Interviewer: The starting design is an antibody Fv against a DUF2384 domain-containing protein.

The target sequence: MTSAAEIAREMADEVVRTRRTVAALGAAIEAAHVRASPALARAVQAEEGLYQRIADEFGLLTSAEAGRRLGSRSKAARNLALSARRDGQLLALRRGRYDLFPGFQFDDHGARPVVAALIALGEEHERSEAGLVQWLMAPTTYLDGLRPVDVIDDPDRLLSVAREAFGVQW

The starting design: VH: QVQLQQSGPRLVRPSQTLSLTCAISGDSITNDKLIWNWIRQSPSRGLEWLGYTQYYDSWLNDYAVSVKSRITVNPDTSRNQFTLQLNSVTPEDTALYYCARQLRAGPLGYWGQGTLVTVSS VL: QSALTQPASVSGSPGQSITISCTGTSSDVELIFYVSWYQQHPDKAPKVLLYYAIIQKSGVSSRFSGSKSGNTASLTISGLQAEDQADYHCSSLGINNTWVFGGGTKLTVL

Predicted complex (target, then binder):
Amino acid sequence: MTSAAEIAREMADEVVRTRRTVAALGAAIEAAHVRASPALARAVQAEEGLYQRIADEFGLLTSAEAGRRLGSRSKAARNLALSARRDGQLLALRRGRYDLFPGFQFDDHGARPVVAALIALGEEHERSEAGLVQWLMAPTTYLDGLRPVDVIDDPDRLLSVAREAFGVQW
Amino acid sequence: QVQLQQSGPRLVRPSQTLSLTCAISGDSITNDKLIWNWIRQSPSRGLEWLGYTQYYDSWLNDYAVSVKSRITVNPDTSRNQFTLQLNSVTPEDTALYYCARQLRAGPLGYWGQGTLVTVSS
Amino acid sequence: QSALTQPASVSGSPGQSITISCTGTSSDVELIFYVSWYQQHPDKAPKVLLYYAIIQKSGVSSRFSGSKSGNTASLTISGLQAEDQADYHCSSLGINNTWVFGGGTKLTVL
């Protein structure tokens, strides 16, 4: 059994356990006549929905898969992806013990250069990797209801929208 | 507030080792989103990147090819500072030396005040 | 022999707009995508104005803007002021993720 296949299975199992834990917690709270925090419940559901949409539309890649998209072969692939994340060239989402790489950040040539620019801009404005992914996947009025990810092939447009969105502080 | 304060000798004899220090305040040298760089500037060469140190699970370094055989950049976590050592200097190493902080793939956003080092023959 | 070429000097009068170019010396168009611009006054450290060719650093005046076309990145300073008189440097990430710098441009405000 390959390392990549085992990692993918463990990730799938963790998603199932997370959903079961949330459901069991809800049922346990009602059985004890205790009300769950609505904000906590909505936050858990929103995060799960986001990950599912990314997985369905673009894939959520393991580090080995992301490294192969960067052009690596075999065992060097995981290290290449982890180095790219370290260097601010790829985004990753933490899932249990593993980092998952949204597939939208790759094109036919490897990592999209605009991702590095977006990370640099986001870090200037104190946005986390998860916050950037969330922003990319959410409709915005700056794009007449499109999501920033929908214009990822137009890097100048994407960065102009990001600069305006991240520069506004409320 | 981030500040980079440089120190070190301003005159070094040929063949000796140039050693400069950059003390960091307002950040930690072990912040794994930050990269700590040395750059120098001379009239003949302009701005020239020399190398960096970075903490990410362990200490990482890389250096410009032109100086790679002579340079070391060392972190000191207890003093929250990093040093440049450039061995076997010649008058061509006379320059204004800067340390600078970088956010991973971002620009060189914060610079030290500069240290003019003369290598006198 | 920098991979990035800038004019040695440019000049303008207060209130005018000027443009400083930064041209790659090869067909490597990705080099221009990573361009940063720095302002350096005499006896001062460089200060970042723009990065990734078009992104203004937080706190930098909107009079400083960036663009790119083909193998050239450009810094435009509109509404020139006396304090804009300085050296301007472009830089980029080279092949090995190392910084390369242009030769610098001296801006004189007449």
């Amino acid at each position: 059994m390959t390392s990549a296949a085992e990692i993918a299975r463990e990730m799938a199992d963790e998603v199932v356990r997370t959903r079961r834990t949330v459901a069991a917690l809800g049922a346990a709270i009602e059985a004890a006549h205790v009300r769950a925090s609505p904000a906590l419940a909505r936050a858990v559901q929103a995060e799960e929905g986001l990950y599912q949409r990314i997985a369905d539309e673009f894939g959520l890649l393991t580090s080995a898969e992301a490294g192969r998209r960067l052009g690596s072969r075999s065992k060097a692939a995981r290290n290449l992806a982890l180095s790219a994340r370290r260097d601010g060239q790829l985004l990753a989402l933490r899932r249990g013990r593993y980092d998952l790489f949204p597939g939208f950040q790759f094109d036919d040539h490897g990592a999209r250069p605009v991702v590095a620019a977006l990370i640099a801009l986001g870090e200037e404005h104190e946005r986390s990797e998860a916050g950037l992914v969330q922003w990319l996947m959410a409709p915005t009025t700056y794009l007449d209801g499109l999501r920033p990810v929908d214009v990822i092939d137009d890097p100048d447009r994407l960065l102009s929208v990001a600069r305006e969105a991240f520069g506004v502080q409320w | 507030q981030v500040q980079l304060q440089q120190s070190g000798p301003r005159l070094v004899r040929p063949s000796q080792t140039l050693s400069l220090t950059c003390a960091i305040s307002g950040d930690s040298i072990t912040n794994d989103k930050l990269i700590w760089n040395w750059i120098r500037q001379s009239p003949s060469r302009g701005l020239e990147w020399l190398g960096y140190t970075q903490y990410y699970d362990s200490w990482l370094n890389d250096y410009a090819v032109s100086v790679k055989s002579r340079i070391t950049v060392n972190p000191d976590t207890s003093r929250n500072q990093f040093t440049l050592q450039l061995n076997s200097v010649t008058p061509e190493d006379t320059a204004l030396y800067y340390c600078a902080r970088q956010l991973r793939a971002g620009p060189l956003g914060y610079w030290g005040q500069g240290t003019l080092v003369t290598v006198s023959s | 022999q920098s991979a990035l070429t800038q004019p040695a000097s440019v000049s303008g009068s207060p209130g005018q707009s000027i443009t400083i170019s930064c041209t790659g010396t090869s067909s490597d168009v990705e080099l221009i995508f990573y361009v940063s611009w720095y302002q350096q006054h005499p006896d001062k450290a460089p200060k970042v104005l723009l990065y990734y060719a078009i992104i203004q650093k937080s706190g930098v005046s909107s009079r400083f803007s960036g663009s790119k076309s083909g193998n050239t990145a450009s810094l435009t300073i509109s509404g020139l002021q006396a304090e804009d008189q300085a050296d301007y440097h472009c830089s980029s990430l080279g092949i090995n993720n190392t910084w390369v710098f242009g030769g610098g441009t001296k801006l004189t405000v007449l």

How does it sit on the target?

Designer: Every structure and binding outcome here is computed, not measured. HC and LC mark the binder's heavy and light chains, with numbering sequential along each chain.

HC Y56 and HC L60 rest against target R86. HC R104 hydrogen-bonds to the backbone of target R85, lies along D87 and G88, and forms a salt bridge with E123. LC F33, Y51, Y52, I54 and I55 cover a largely nonpolar helical surface that includes target P113, A117, A120, L121 and L159. LC Y51, K57 and S58 engage target E124, and LC K68 pairs with target D156.

Interviewer: Is the first trial, LC G94L, bad news for binding?

Designer: No, the prediction is good news, and this variant becomes the parent, the design that further mutations build on. Neither glycine nor leucine holds a steady target contact at this CDR-L3 position, so the contacts don't explain the gain.

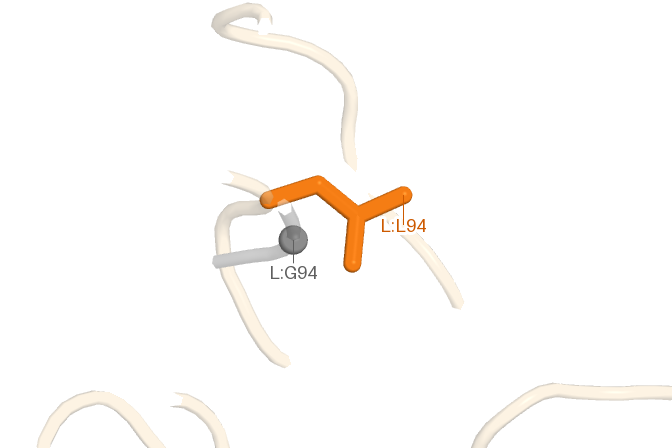
LC G94L is shown with the old side chain gray and the new one orange, and no target residue, blue in other close-ups, is near enough to draw. In every panel, a dashed line is a polar contact in that particular model; a bond that most other predictions lack is treated as absent in the text.

Interviewer: Is the binder improved by LC I55M?

Designer: It appears not; predicted binding worsens sharply, and the parent stays. In CDR-L2, isoleucine touches target L121 and L159, while methionine keeps only L121. LC F33 picks up target L159, but HC A105 leaves target G88. A branched side chain may suit this nonpolar patch better than a long, flexible one.

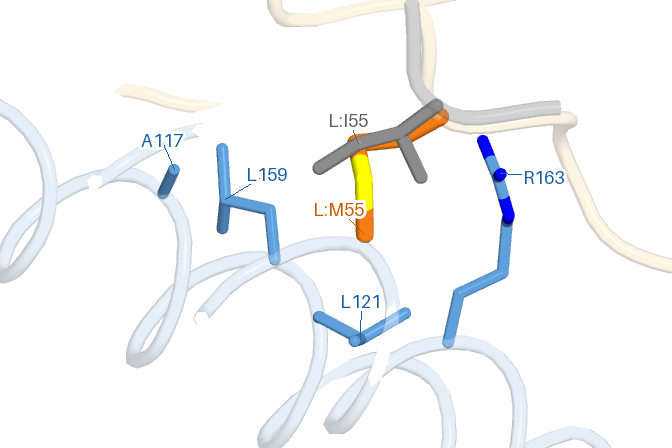
LC I55M is shown with target A117, L121, L159 and R163.

Interviewer: What's the binding outcome of HC K33A with LC Y34I?

Designer: A large predicted reduction, so neither is kept. HC K33 in CDR-H1 only grazes target E123, and LC Y34 in CDR-L1 brushes target Q89 and P113. The variant cannot be placed on the target with confidence, so there are no new contacts to interpret, and neither mutation can be blamed alone.

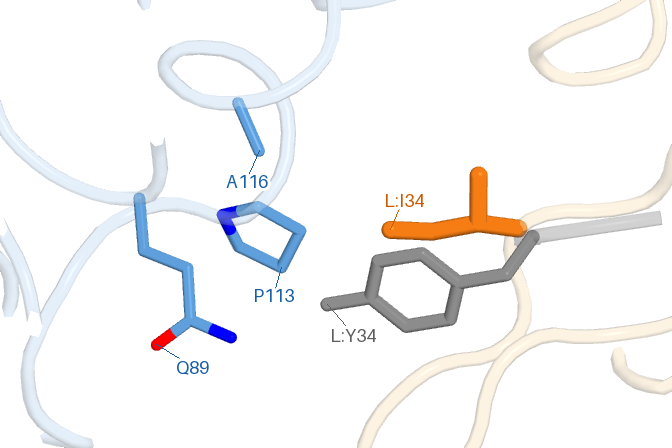
LC Y34I is shown with target Q89, P113 and A116.

Interviewer: Is the HC Q54R variant an improvement over the parent?

Designer: Yes, a predicted improvement, and it is carried forward. The CDR-H2 glutamine hardly reaches target R86. Arginine lies against that residue, hydrogen-bonds to its backbone and forms a salt bridge with target D87. These gains seem to outweigh both the nearby positive charge of target R86 and the loss of HC A105's contact with target G88.

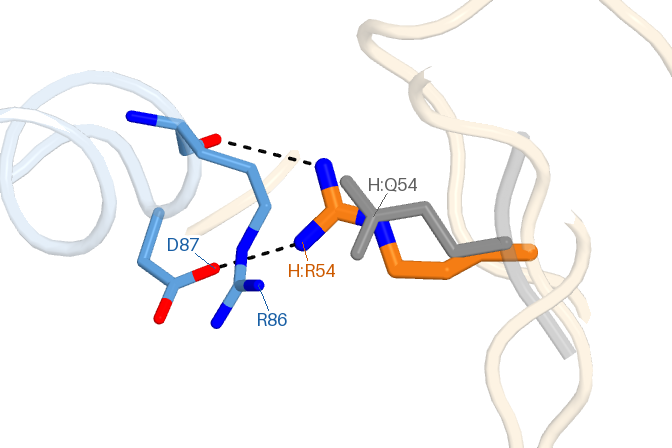
HC Q54R is shown with target R86 and D87.

Interviewer: What do HC Y56T and HC L103R together do to binding?

Designer: They weaken it in the prediction, and both are dropped. In CDR-H3, arginine keeps leucine's contact with target E123 and adds a salt bridge. In CDR-H2, threonine still touches target R86, but HC R54 loses its packing and hydrogen bond there, and HC L60 loses contact too. That loosening may cost more than the salt bridge earns, though this trial cannot separate the mutations.

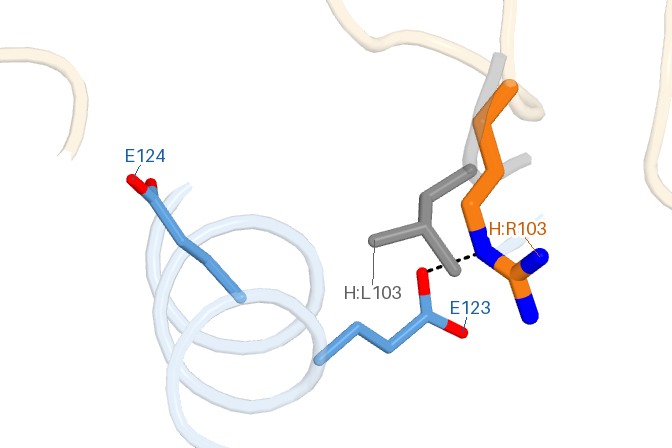
HC L103R is shown with target E123 and E124.

Interviewer: Does HC L103H weaken or strengthen the binder's grip?

Designer: It weakens the modelled grip, so leucine stays. Histidine still lies against target E123 and adds a hydrogen bond to it, while HC R54 loses its bond to the backbone of target R86. Perhaps the rigid ring shifts the neighbouring loops. A new hydrogen bond need not be a net gain.

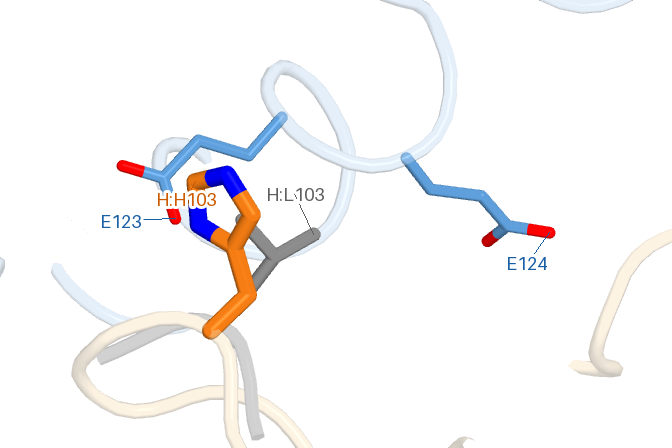
HC L103H is shown with target E123 and E124.

Interviewer: Is HC L34A with LC Y34R bad news for binding?

Designer: No, it's predicted to be good news, and both join the parent. The CDR-H1 position has no steady target contact before or after. In CDR-L1, tyrosine skims target P113, and arginine makes no lasting contact.

The gains appear elsewhere. HC A105 forms a backbone-to-backbone hydrogen bond with target D87, and LC Q56 bonds to target R163 through both backbone and side chain. The loops may settle differently, but neither mutation can take the credit alone.

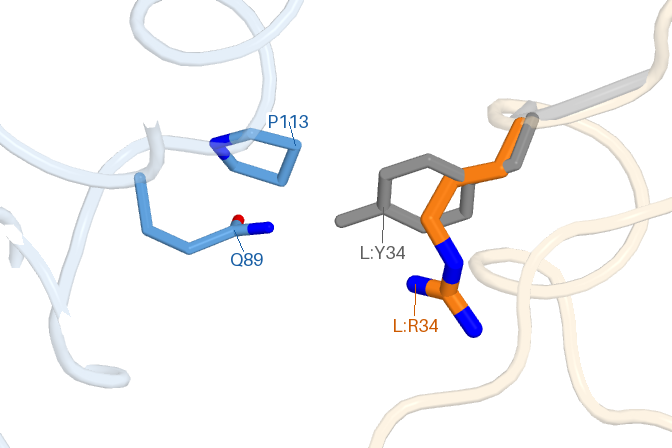
LC Y34R is shown with target Q89 and P113.

Interviewer: Is the binder improved by LC F33I?

Designer: It appears not; predicted binding is about the same, and phenylalanine stays. Its ring in CDR-L1 spans target P113, V114 and A117, whereas isoleucine reaches only P113. That suggests the ring's wider coverage contributes little.

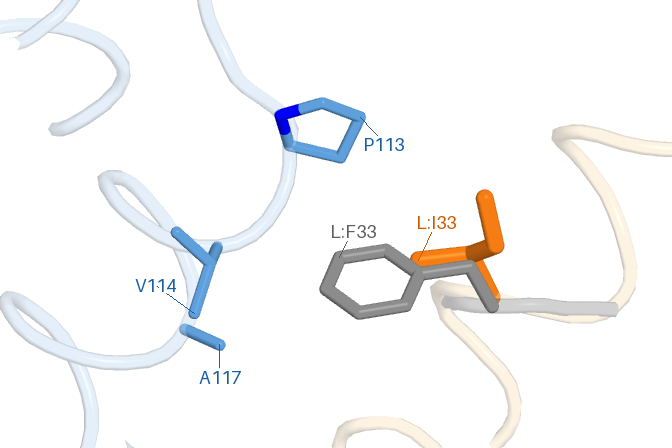
LC F33I is shown with target P113, V114 and A117.

Interviewer: What's the binding outcome of HC L60S with LC I55M?

Designer: A predicted reduction, so the parent stands. Serine in CDR-H2 gives up leucine's contact with target R86. Methionine keeps target L121 and L159 this time, and trades A117, which isoleucine now touches, for R163. LC Q56 loses its bonds to target R163, and LC I54 leaves target D156. Methionine was unfavorable alone in an earlier parent, but either mutation could contribute here.

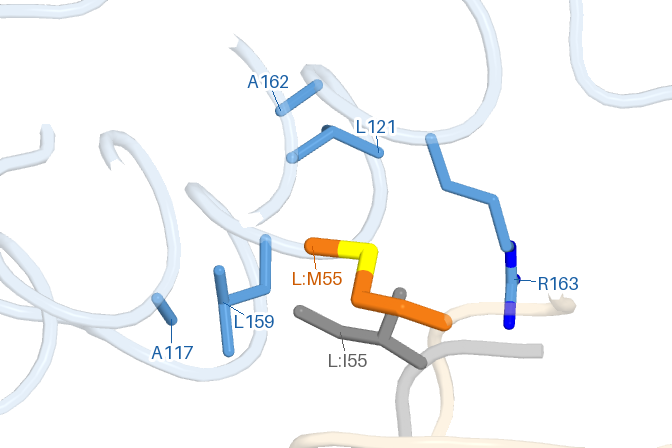
LC I55M is shown with target A117, L121, L159, A162 and R163.

Interviewer: Is the LC N97T variant an improvement over the parent?

Designer: No, its computed binding is on par, and it isn't kept. The CDR-L3 asparagine hydrogen-bonds to target D87, while threonine simply rests against it. LC Q56 also loses its bonds to target R163, so none of these hydrogen bonds seems essential.

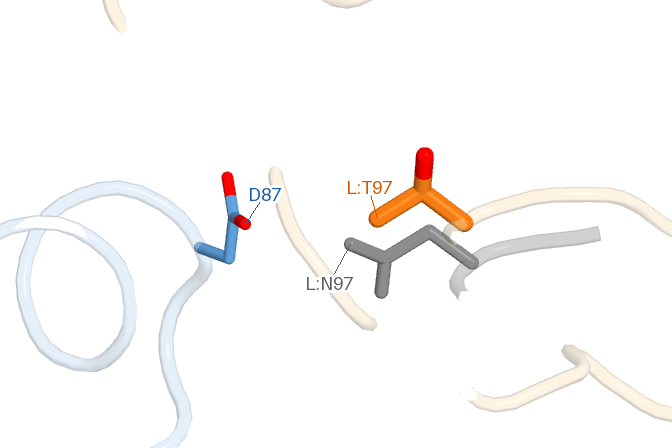
LC N97T is shown with target D87.

Interviewer: What does HC R104E do to binding?

Designer: It greatly weakens predicted binding, so arginine stays. This CDR-H3 residue links the backbone of target R85 to the acidic E123 while lying along D87 and G88. Glutamate keeps only the G88 contact and puts a negative charge beside E123. HC A105 also loses its backbone bond to target D87. Turning attraction into repulsion probably explains much of the drop.

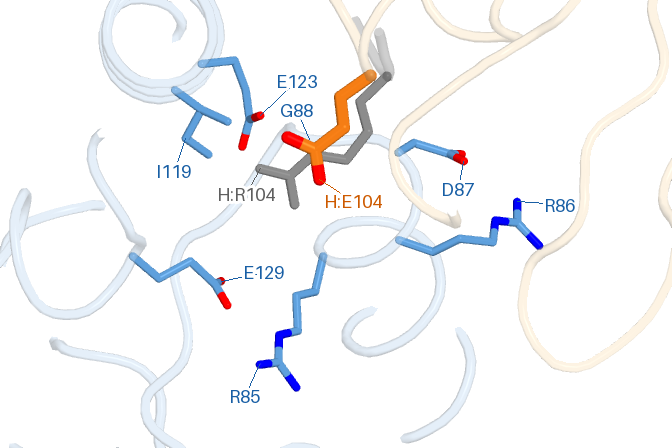
HC R104E is shown with target R85, R86, D87, G88, I119, E123 and E129.

Interviewer: Does LC Y51N weaken or strengthen the grip?

Designer: It weakens the predicted grip severely and is discarded. Although it is a framework residue, this tyrosine lies against target A120, L121 and E124 and hydrogen-bonds to E124. The asparagine variant has no reliable placement on the target. Asparagine can form hydrogen bonds too, but presumably lacks the reach and nonpolar surface needed here.

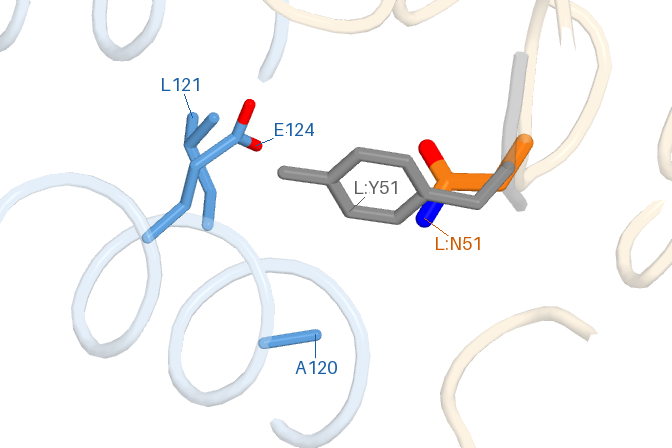
LC Y51N is shown with target A120, L121 and E124.

Interviewer: Is LC K57E bad news for binding?

Designer: Yes, the prediction is bad news, and lysine stays. This CDR-L2 lysine forms a salt bridge with target E124 in the starting design and still lies against it in the parent. Glutamate brings like charges together, and the likely repulsion seems to outweigh a new hydrogen bond from LC S58 to target E124.

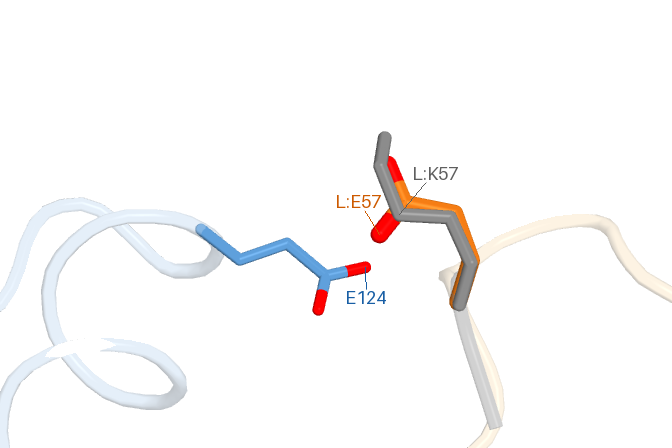
LC K57E is shown with target E124.

Interviewer: Is the binder improved by LC I55L?

Designer: It appears not; modelled binding hardly changes, so isoleucine stays. Leucine keeps target L121 and L159 and exchanges A117 for R163. LC Q56 loses its bonds to target R163, while the backbone of LC I54 gains a bond there. Methionine touches the same residues as leucine when paired with HC L60S, so those contacts don't distinguish them. A preference for branching remains an inference.

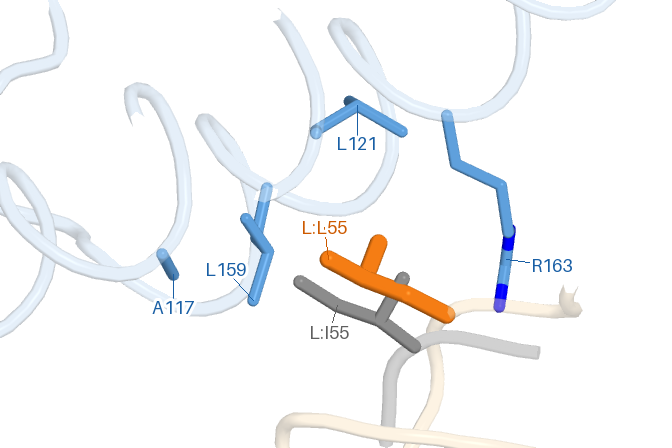
LC I55L is shown with target A117, L121, L159 and R163.

Interviewer: What's the binding outcome of HC L103N?

Designer: No meaningful shift is predicted, and the parent is unchanged. Leucine only grazes target E123 in this parent. Asparagine hydrogen-bonds to it, but the backbone bonds from HC A105 to target D87 and from LC Q56 to target R163 disappear. As in the arginine and histidine trials, a polar contact here comes with losses elsewhere that may offset it.

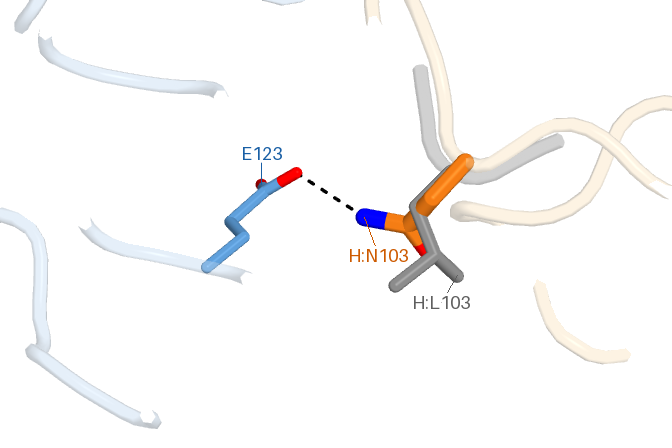
HC L103N is shown with target E123.

Interviewer: Which design comes out best overall?

Designer: The one carrying LC G94L, HC Q54R, HC L34A and LC Y34R. Its predicted binding is far better than the starting design's, and its interface is modelled with confidence.

Its sequence: VH: QVQLQQSGPRLVRPSQTLSLTCAISGDSITNDKAIWNWIRQSPSRGLEWLGYTRYYDSWLNDYAVSVKSRITVNPDTSRNQFTLQLNSVTPEDTALYYCARQLRAGPLGYWGQGTLVTVSS VL: QSALTQPASVSGSPGQSITISCTGTSSDVELIFRVSWYQQHPDKAPKVLLYYAIIQKSGVSSRFSGSKSGNTASLTISGLQAEDQADYHCSSLLINNTWVFGGGTKLTVL

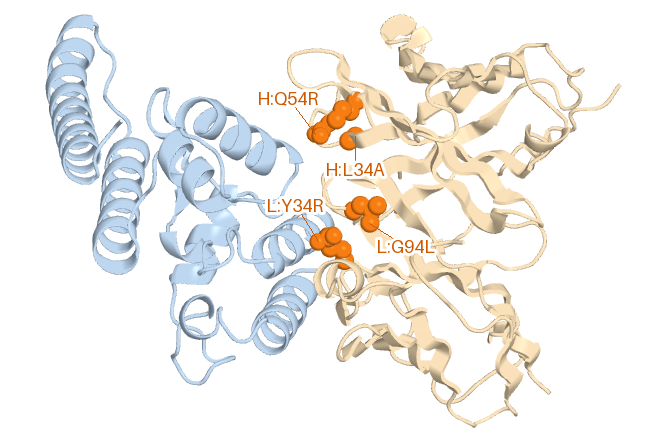
The whole final complex is shown with the target pale blue, the binder pale orange and the side chains that differ from the start as orange spheres.

Interviewer: What does this target want from a binder?

Designer: The predictions favor positive side chains facing its acidic residues: HC R104 at target E123, HC R54 at target D87 and LC K57 at target E124. On the helical surface, they favor tyrosine at LC 51, which combines packing with a hydrogen bond, and a branched nonpolar residue at LC 55, either isoleucine or leucine. HC Y56 and HC L60 seem worth keeping against target R86, though each was changed only in a pair. Away from steady contact, they favor LC L94 and the combination of HC A34 with LC R34.

There is some latitude for isoleucine at LC 33, threonine at LC 97 and asparagine at HC 103. The predictions argue against glutamate at HC 104 or LC 57, asparagine at LC 51, methionine at LC 55, histidine at HC 103, and HC K33A combined with LC Y34I.